The starting design is a nanobody of 125 residues, modelled against a helical patch on a helix-turn-helix protein from Microbacterium. All structures and binding changes here are computed, not measured.

Target, possibly one domain of the full protein: MPRPPASITDPQSAQKAARLGGLLGAARRSVGISQQRLAEQAGVSIGSVAKLEAGRNPEPGFFLVARVVSALSHAMSAPKRSALQADVHAFFQQ

Starting nanobody: DVQLVESGGGLVQPGGSLRLSCAASGRTISTDAMGWFRQAPGKEREFVVAINWRGITEDAVSLEGRFTISRDNAKNTVYLQINSLRPEDTAVYYCASSRSRFGIVLAEEDDYDYWGQGTLVTVSS

Numbering runs sequentially along each chain, without an antibody scheme. The binder's CDR3 loop supplies most of the interface. Its F102 rests on target G22 and L23, while its I104 nestles among target L23, A26, A27, A83 and L84. The backbone of binder G103 and I104 hydrogen-bonds to target D87.

Binder E108 and D110 lean against target R29, and binder D111 forms a salt bridge with that arginine while touching target A26. From CDR2, E58 makes a salt bridge to target K80.

Every swap is made in the binder, on the best design so far, called the parent sequence.

## Design 1: positions 104, 110 and 111

Problem: What happens with I104->T, D110->G and D111->N?

Solution: Predicted binding is much weaker, and the binder cannot be placed reliably. Threonine brings a hydroxyl to a hydrophobic patch, while the other swaps remove negative charge beside target R29. Either change could hurt.

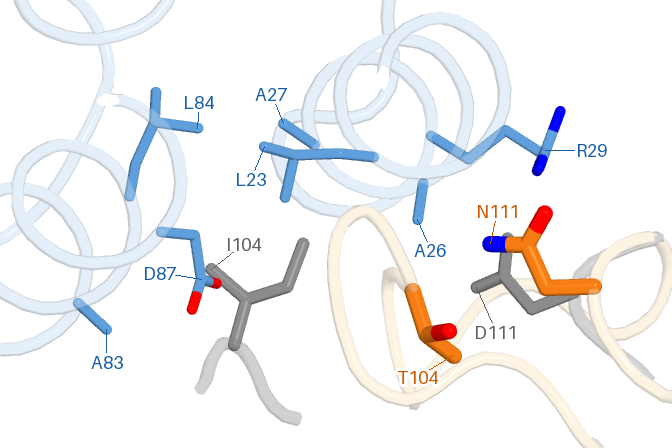
I104->T and D111->N overlaid on the parent's pose near target L23, A26, R29 and L84, with old side chains gray, new ones orange and target residues blue. Only one of the repeated predictions is pictured each time, with dashes for its possible hydrogen bonds; the text follows the consensus of the predictions, so the two can differ.

## Design 2: positions 103 and 104

Problem: How does the binder fare with G103->M and I104->F?

Solution: It is a far better predicted binder and becomes the parent sequence. Methionine adds a side chain against target A83 and D87. Phenylalanine gives up target L23 and A26 but reaches S30, M76 and K80. The backbone hydrogen bonds survive, and binder F102 gains contact with target R19 and D87. Fuller packing probably helps, though neither swap can take sole credit.

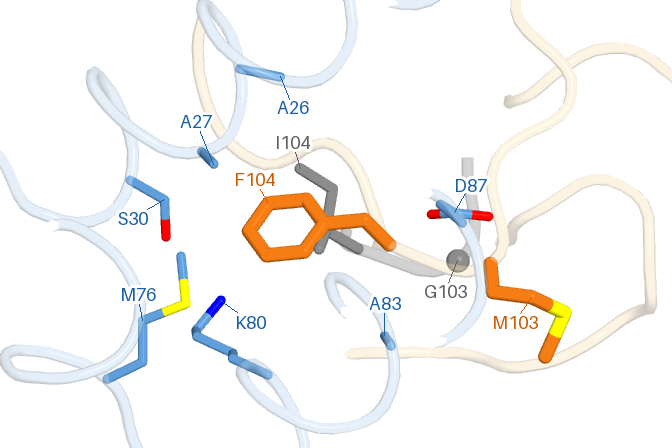
G103->M and I104->F among target A27, S30, M76, K80, A83 and D87.

## Design 3: positions 102 and 110

Problem: What do F102->Y and D110->Q do?

Solution: The predicted effect is negative. Tyrosine keeps target G22 and L23 and hydrogen-bonds to the backbone of R19 and L23, but loses D87. Glutamine still touches target R29, without aspartate's charge. The new hydrogen bonds may not repay those losses.

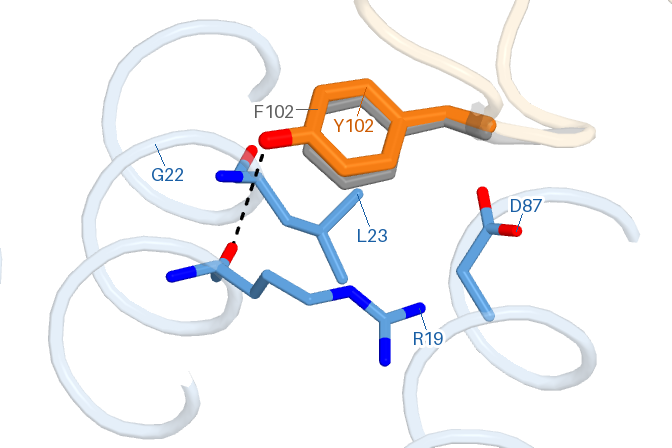
F102->Y beside target R19, G22, L23 and D87.

## Design 4: positions 102 and 108

Problem: Where does a design with F102->T and E108->D rank?

Solution: It ranks far lower, with no dependable placement on the target. Threonine is probably too small to replace a ring spanning target R19, G22, L23 and D87, although the shorter acid near target R29 could also contribute.

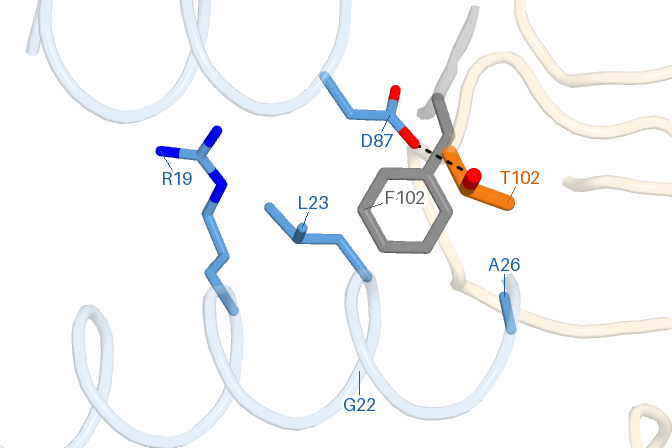
F102->T with target R19, G22, L23, A26 and D87.

## Design 5: positions 58 and 104

Problem: What follows from E58->L and F104->I?

Solution: Predicted binding is much weaker. Leucine trades the salt bridge to target K80 for contact with P79, S82 and A83, and isoleucine exchanges target S30 for A26. The binder shifts: its F102 leaves target R19 and D87, and its E108 leaves target R29. The lost charge, the lost ring or both may have held it in place.

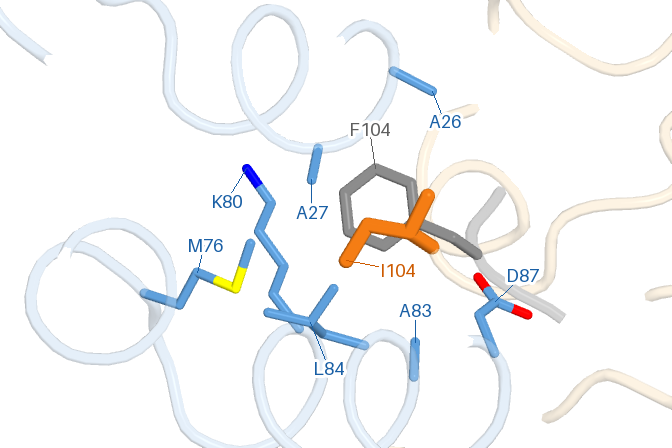
F104->I amid target A26, A27, M76, K80, A83, L84 and D87.

## Design 6: position 53

Problem: How does W53->R in CDR2 compare with the parent sequence?

Solution: It is a poorer predicted binder. Neither tryptophan nor arginine touches the target consistently, so the contacts do not explain the drop.

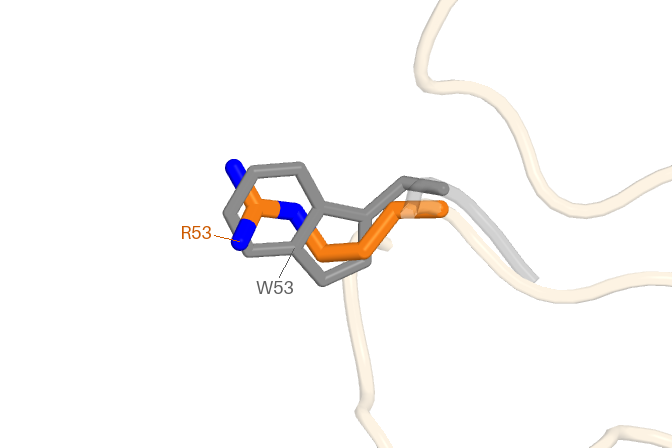
W53->R, with no target residue near enough to show.

## Design 7: positions 103 and 104

Problem: What is the effect of M103->Q with F104->Y?

Solution: The predicted effect is strongly negative, and the binder's position becomes uncertain. Both swaps keep roughly the old shape while adding polar groups. These may be costly to bury near target M76, A83 and L84, or tyrosine's hydroxyl may lack room.

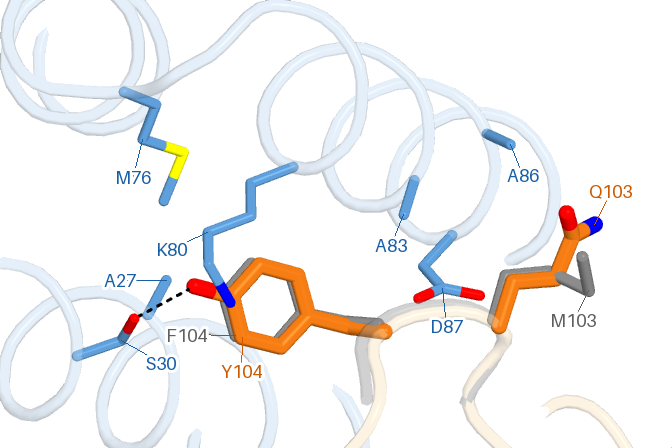
M103->Q and F104->Y near target A27, S30, M76, K80, A83 and D87.

## Design 8: positions 103, 110 and 111

Problem: How do M103->I, D110->S and D111->S fare together?

Solution: The design ranks far lower. Isoleucine keeps target A83 and the backbone hydrogen bond, but no longer lies against D87. Neither serine holds target R29. The binder slides, bringing its F102 off target G22 and onto A90 and F91, and its E58 into a hydrogen bond with target S30. Losing the salt bridge to target R29 plausibly permits this movement.

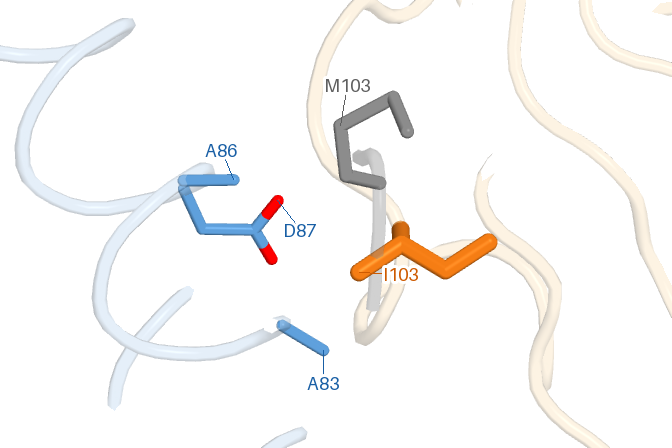
M103->I next to target A83, A86 and D87.

## Design 9: position 111

Problem: What does D111->Y do on its own?

Solution: It gives a much poorer predicted binder, for which no trustworthy arrangement emerges. Aspartate fits against target A26 and pairs with R29, whereas tyrosine is bulky and neutral. The position clearly matters, though size and charge change together here.

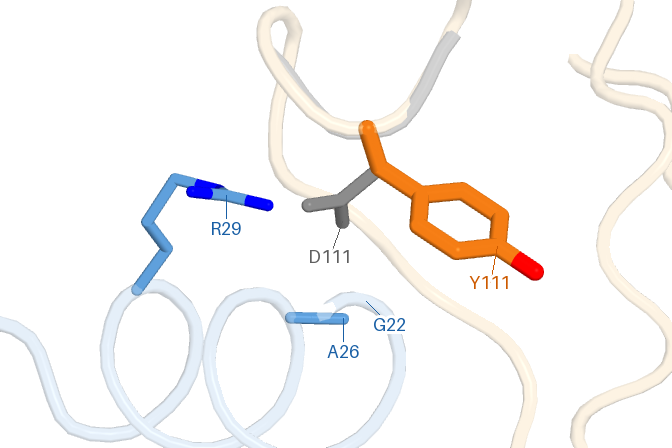
D111->Y overlaid on the parent's pose, with target G22, A26 and R29.

## Design 10: positions 58, 104 and 106

Problem: What comes of E58->Q, F104->I and L106->F?

Solution: Predicted binding is far weaker, and the new contacts are too uncertain to read. The swaps remove the charge facing target K80, take away the ring at 104 and enlarge a residue that only grazes target A26. Any of them could contribute.

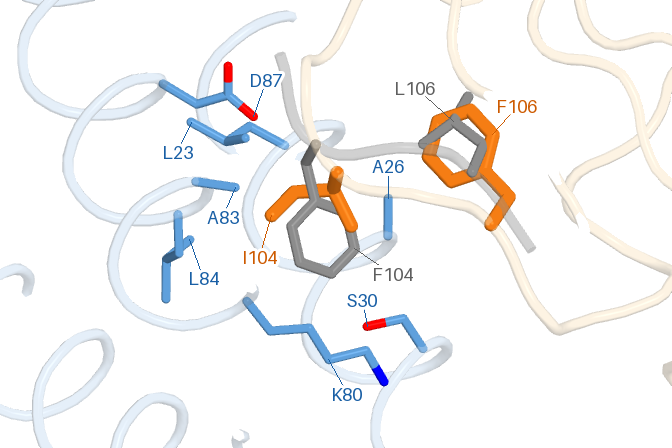
F104->I and L106->F with target L23, A26, S30, K80, A83, L84 and D87.

## Design 11: position 106

Problem: How does L106->I, an exchange of isomers, turn out?

Solution: It ranks lower. Leucine's faint contact with target A26 disappears, binder F102 loses target D87, and binder D110 loses target R29. Branching closer to the backbone may alter the loop's shape.

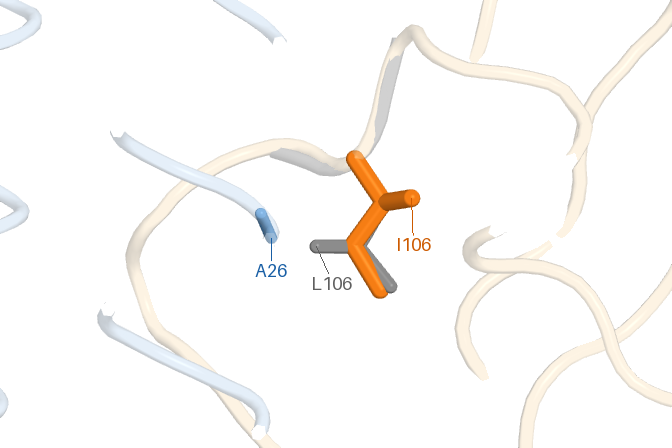
L106->I beside target A26.

## Design 12: positions 110 and 111

Problem: What happens with D110->E and D111->E?

Solution: The predicted effect is strongly negative. Both glutamates keep the charge, yet neither stays in contact with the target, and the salt bridge to R29 is gone. As the binder moves, its F102 loses target R19 and G22, and its E108 loses target R29. Side-chain length appears to matter here as well as charge.

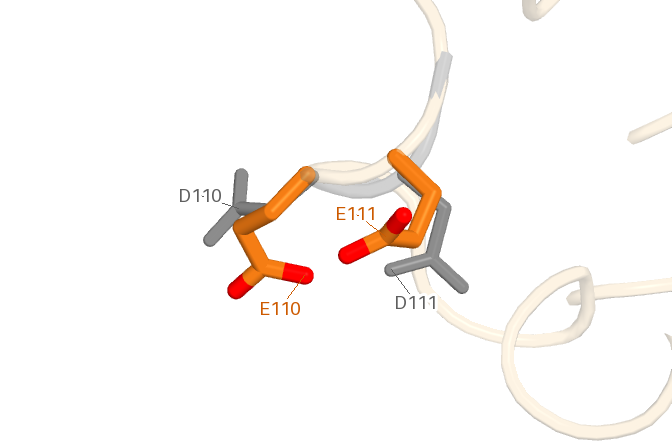
D110->E and D111->E, with the parent overlaid on the new pose and no target residue near enough to show.

## Design 13: positions 103 and 104

Problem: Where do M103->N and F104->L leave the design?

Solution: Predicted binding is about the same, so the parent sequence stays. Leucine gains target A26 but gives up S30, M76, K80 and L84. Asparagine keeps methionine's contacts and adds a hydrogen bond to target D87, which may offset leucine's smaller footprint.

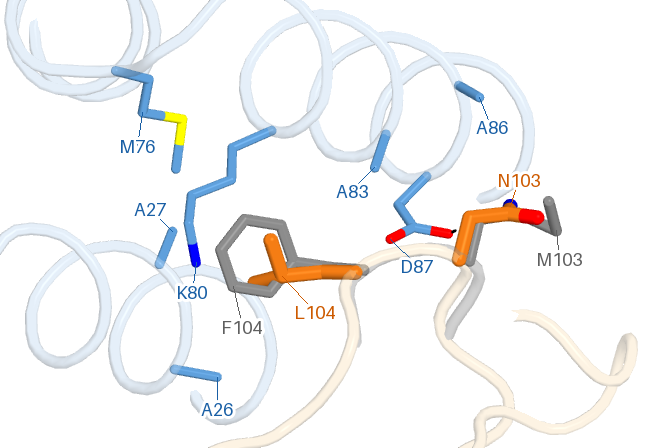
M103->N and F104->L among target A26, A27, M76, K80, A83 and D87.

## Design 14: positions 106 and 108

Problem: What is the result of L106->P with E108->Q?

Solution: This is a poorer predicted binder. Proline loses the light touch on target A26 and may constrain the loop. Glutamine remains against target R29 without glutamate's charge. Since isoleucine at 106 also ranks lower, proline is a reasonable suspect.

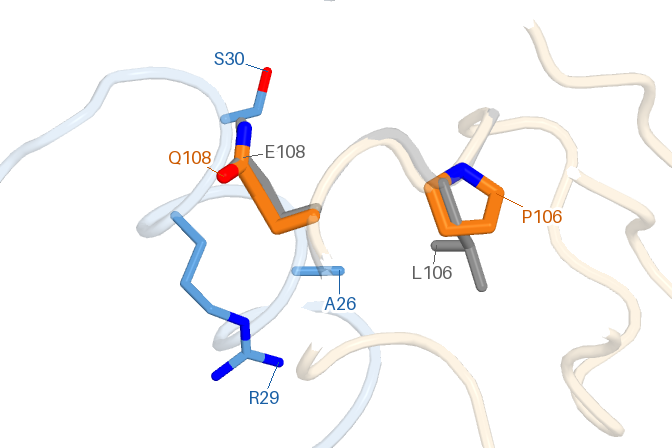
L106->P and E108->Q near target A26, R29 and S30.

## Design 15: position 100

Problem: How does S100->Q affect the design?

Solution: Predicted binding is stronger, and the swap joins the parent sequence. Serine makes no lasting contact, while the longer glutamine just brushes target R19. Extra polar reach may help, although so faint a contact is only a partial explanation.

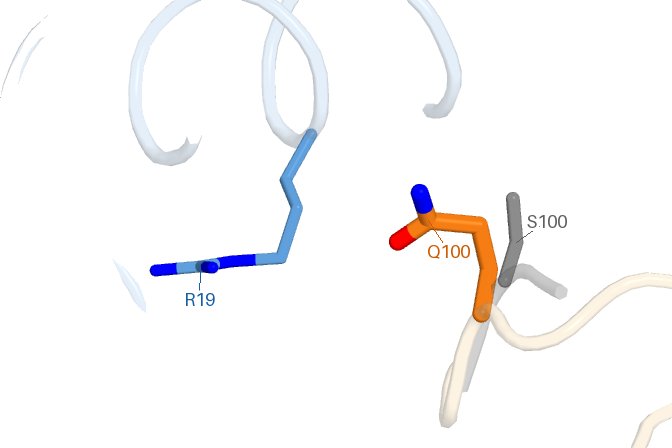
S100->Q beside target R19.

## Design 16: positions 101, 107 and 108

Problem: What do R101->S, A107->T and E108->S do together?

Solution: The design ranks higher, and all three swaps are kept. Position 101 trades a glancing contact with target D87 for one with R19, threonine newly skims target S30 and K80, and serine at 108 still meets target R29. Removing a positive charge near target R19 might help, but the swaps' effects cannot be separated.

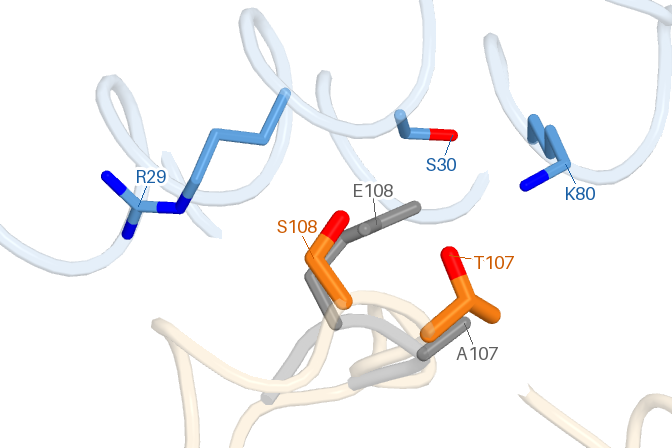
A107->T and E108->S with target R29, S30 and K80.

## What this target wants

The best design overall is design 16, a far better predicted binder than the start, with a confidently modelled interface. It carries S100->Q, R101->S, G103->M, I104->F, A107->T and E108->S.

Final sequence: DVQLVESGGGLVQPGGSLRLSCAASGRTISTDAMGWFRQAPGKEREFVVAINWRGITEDAVSLEGRFTISRDNAKNTVYLQINSLRPEDTAVYYCASSRQSFMFVLTSEDDYDYWGQGTLVTVSS

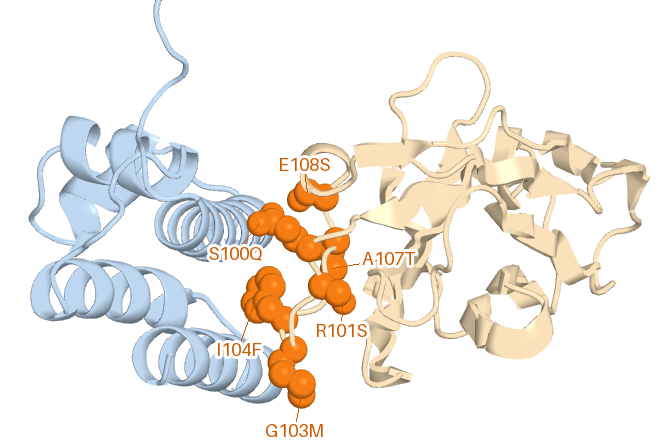
The whole final complex, with the target pale blue, the binder pale orange and side chains that differ from the start as orange spheres.

The predictions favor a CDR3 that covers the target's hydrophobic helical surface with F102, M103 and F104, while the backbone at 103 and 104 hydrogen-bonds to target D87. N103 with L104 does about as well, so a ring at 104 is not essential. At the edge, they favor glutamine at binder position 100, which in the final model hydrogen-bonds to the backbone of target A18.

Around this core, the favored designs keep binder D111 paired with target R29, binder D110 alongside, and binder E58 paired with target K80. Binder position 108 need not be acidic, as serine serves there in company with S101 and T107. Binder W53 and L106 are best retained despite little or no direct contact.

The predictions argue against tyrosine at 111 and isoleucine at 106. With less certainty, because the swaps come in groups, they also disfavor lengthening or neutralizing the aspartates at 110 and 111, removing the charge at 58, and placing threonine or tyrosine at 102 or 104.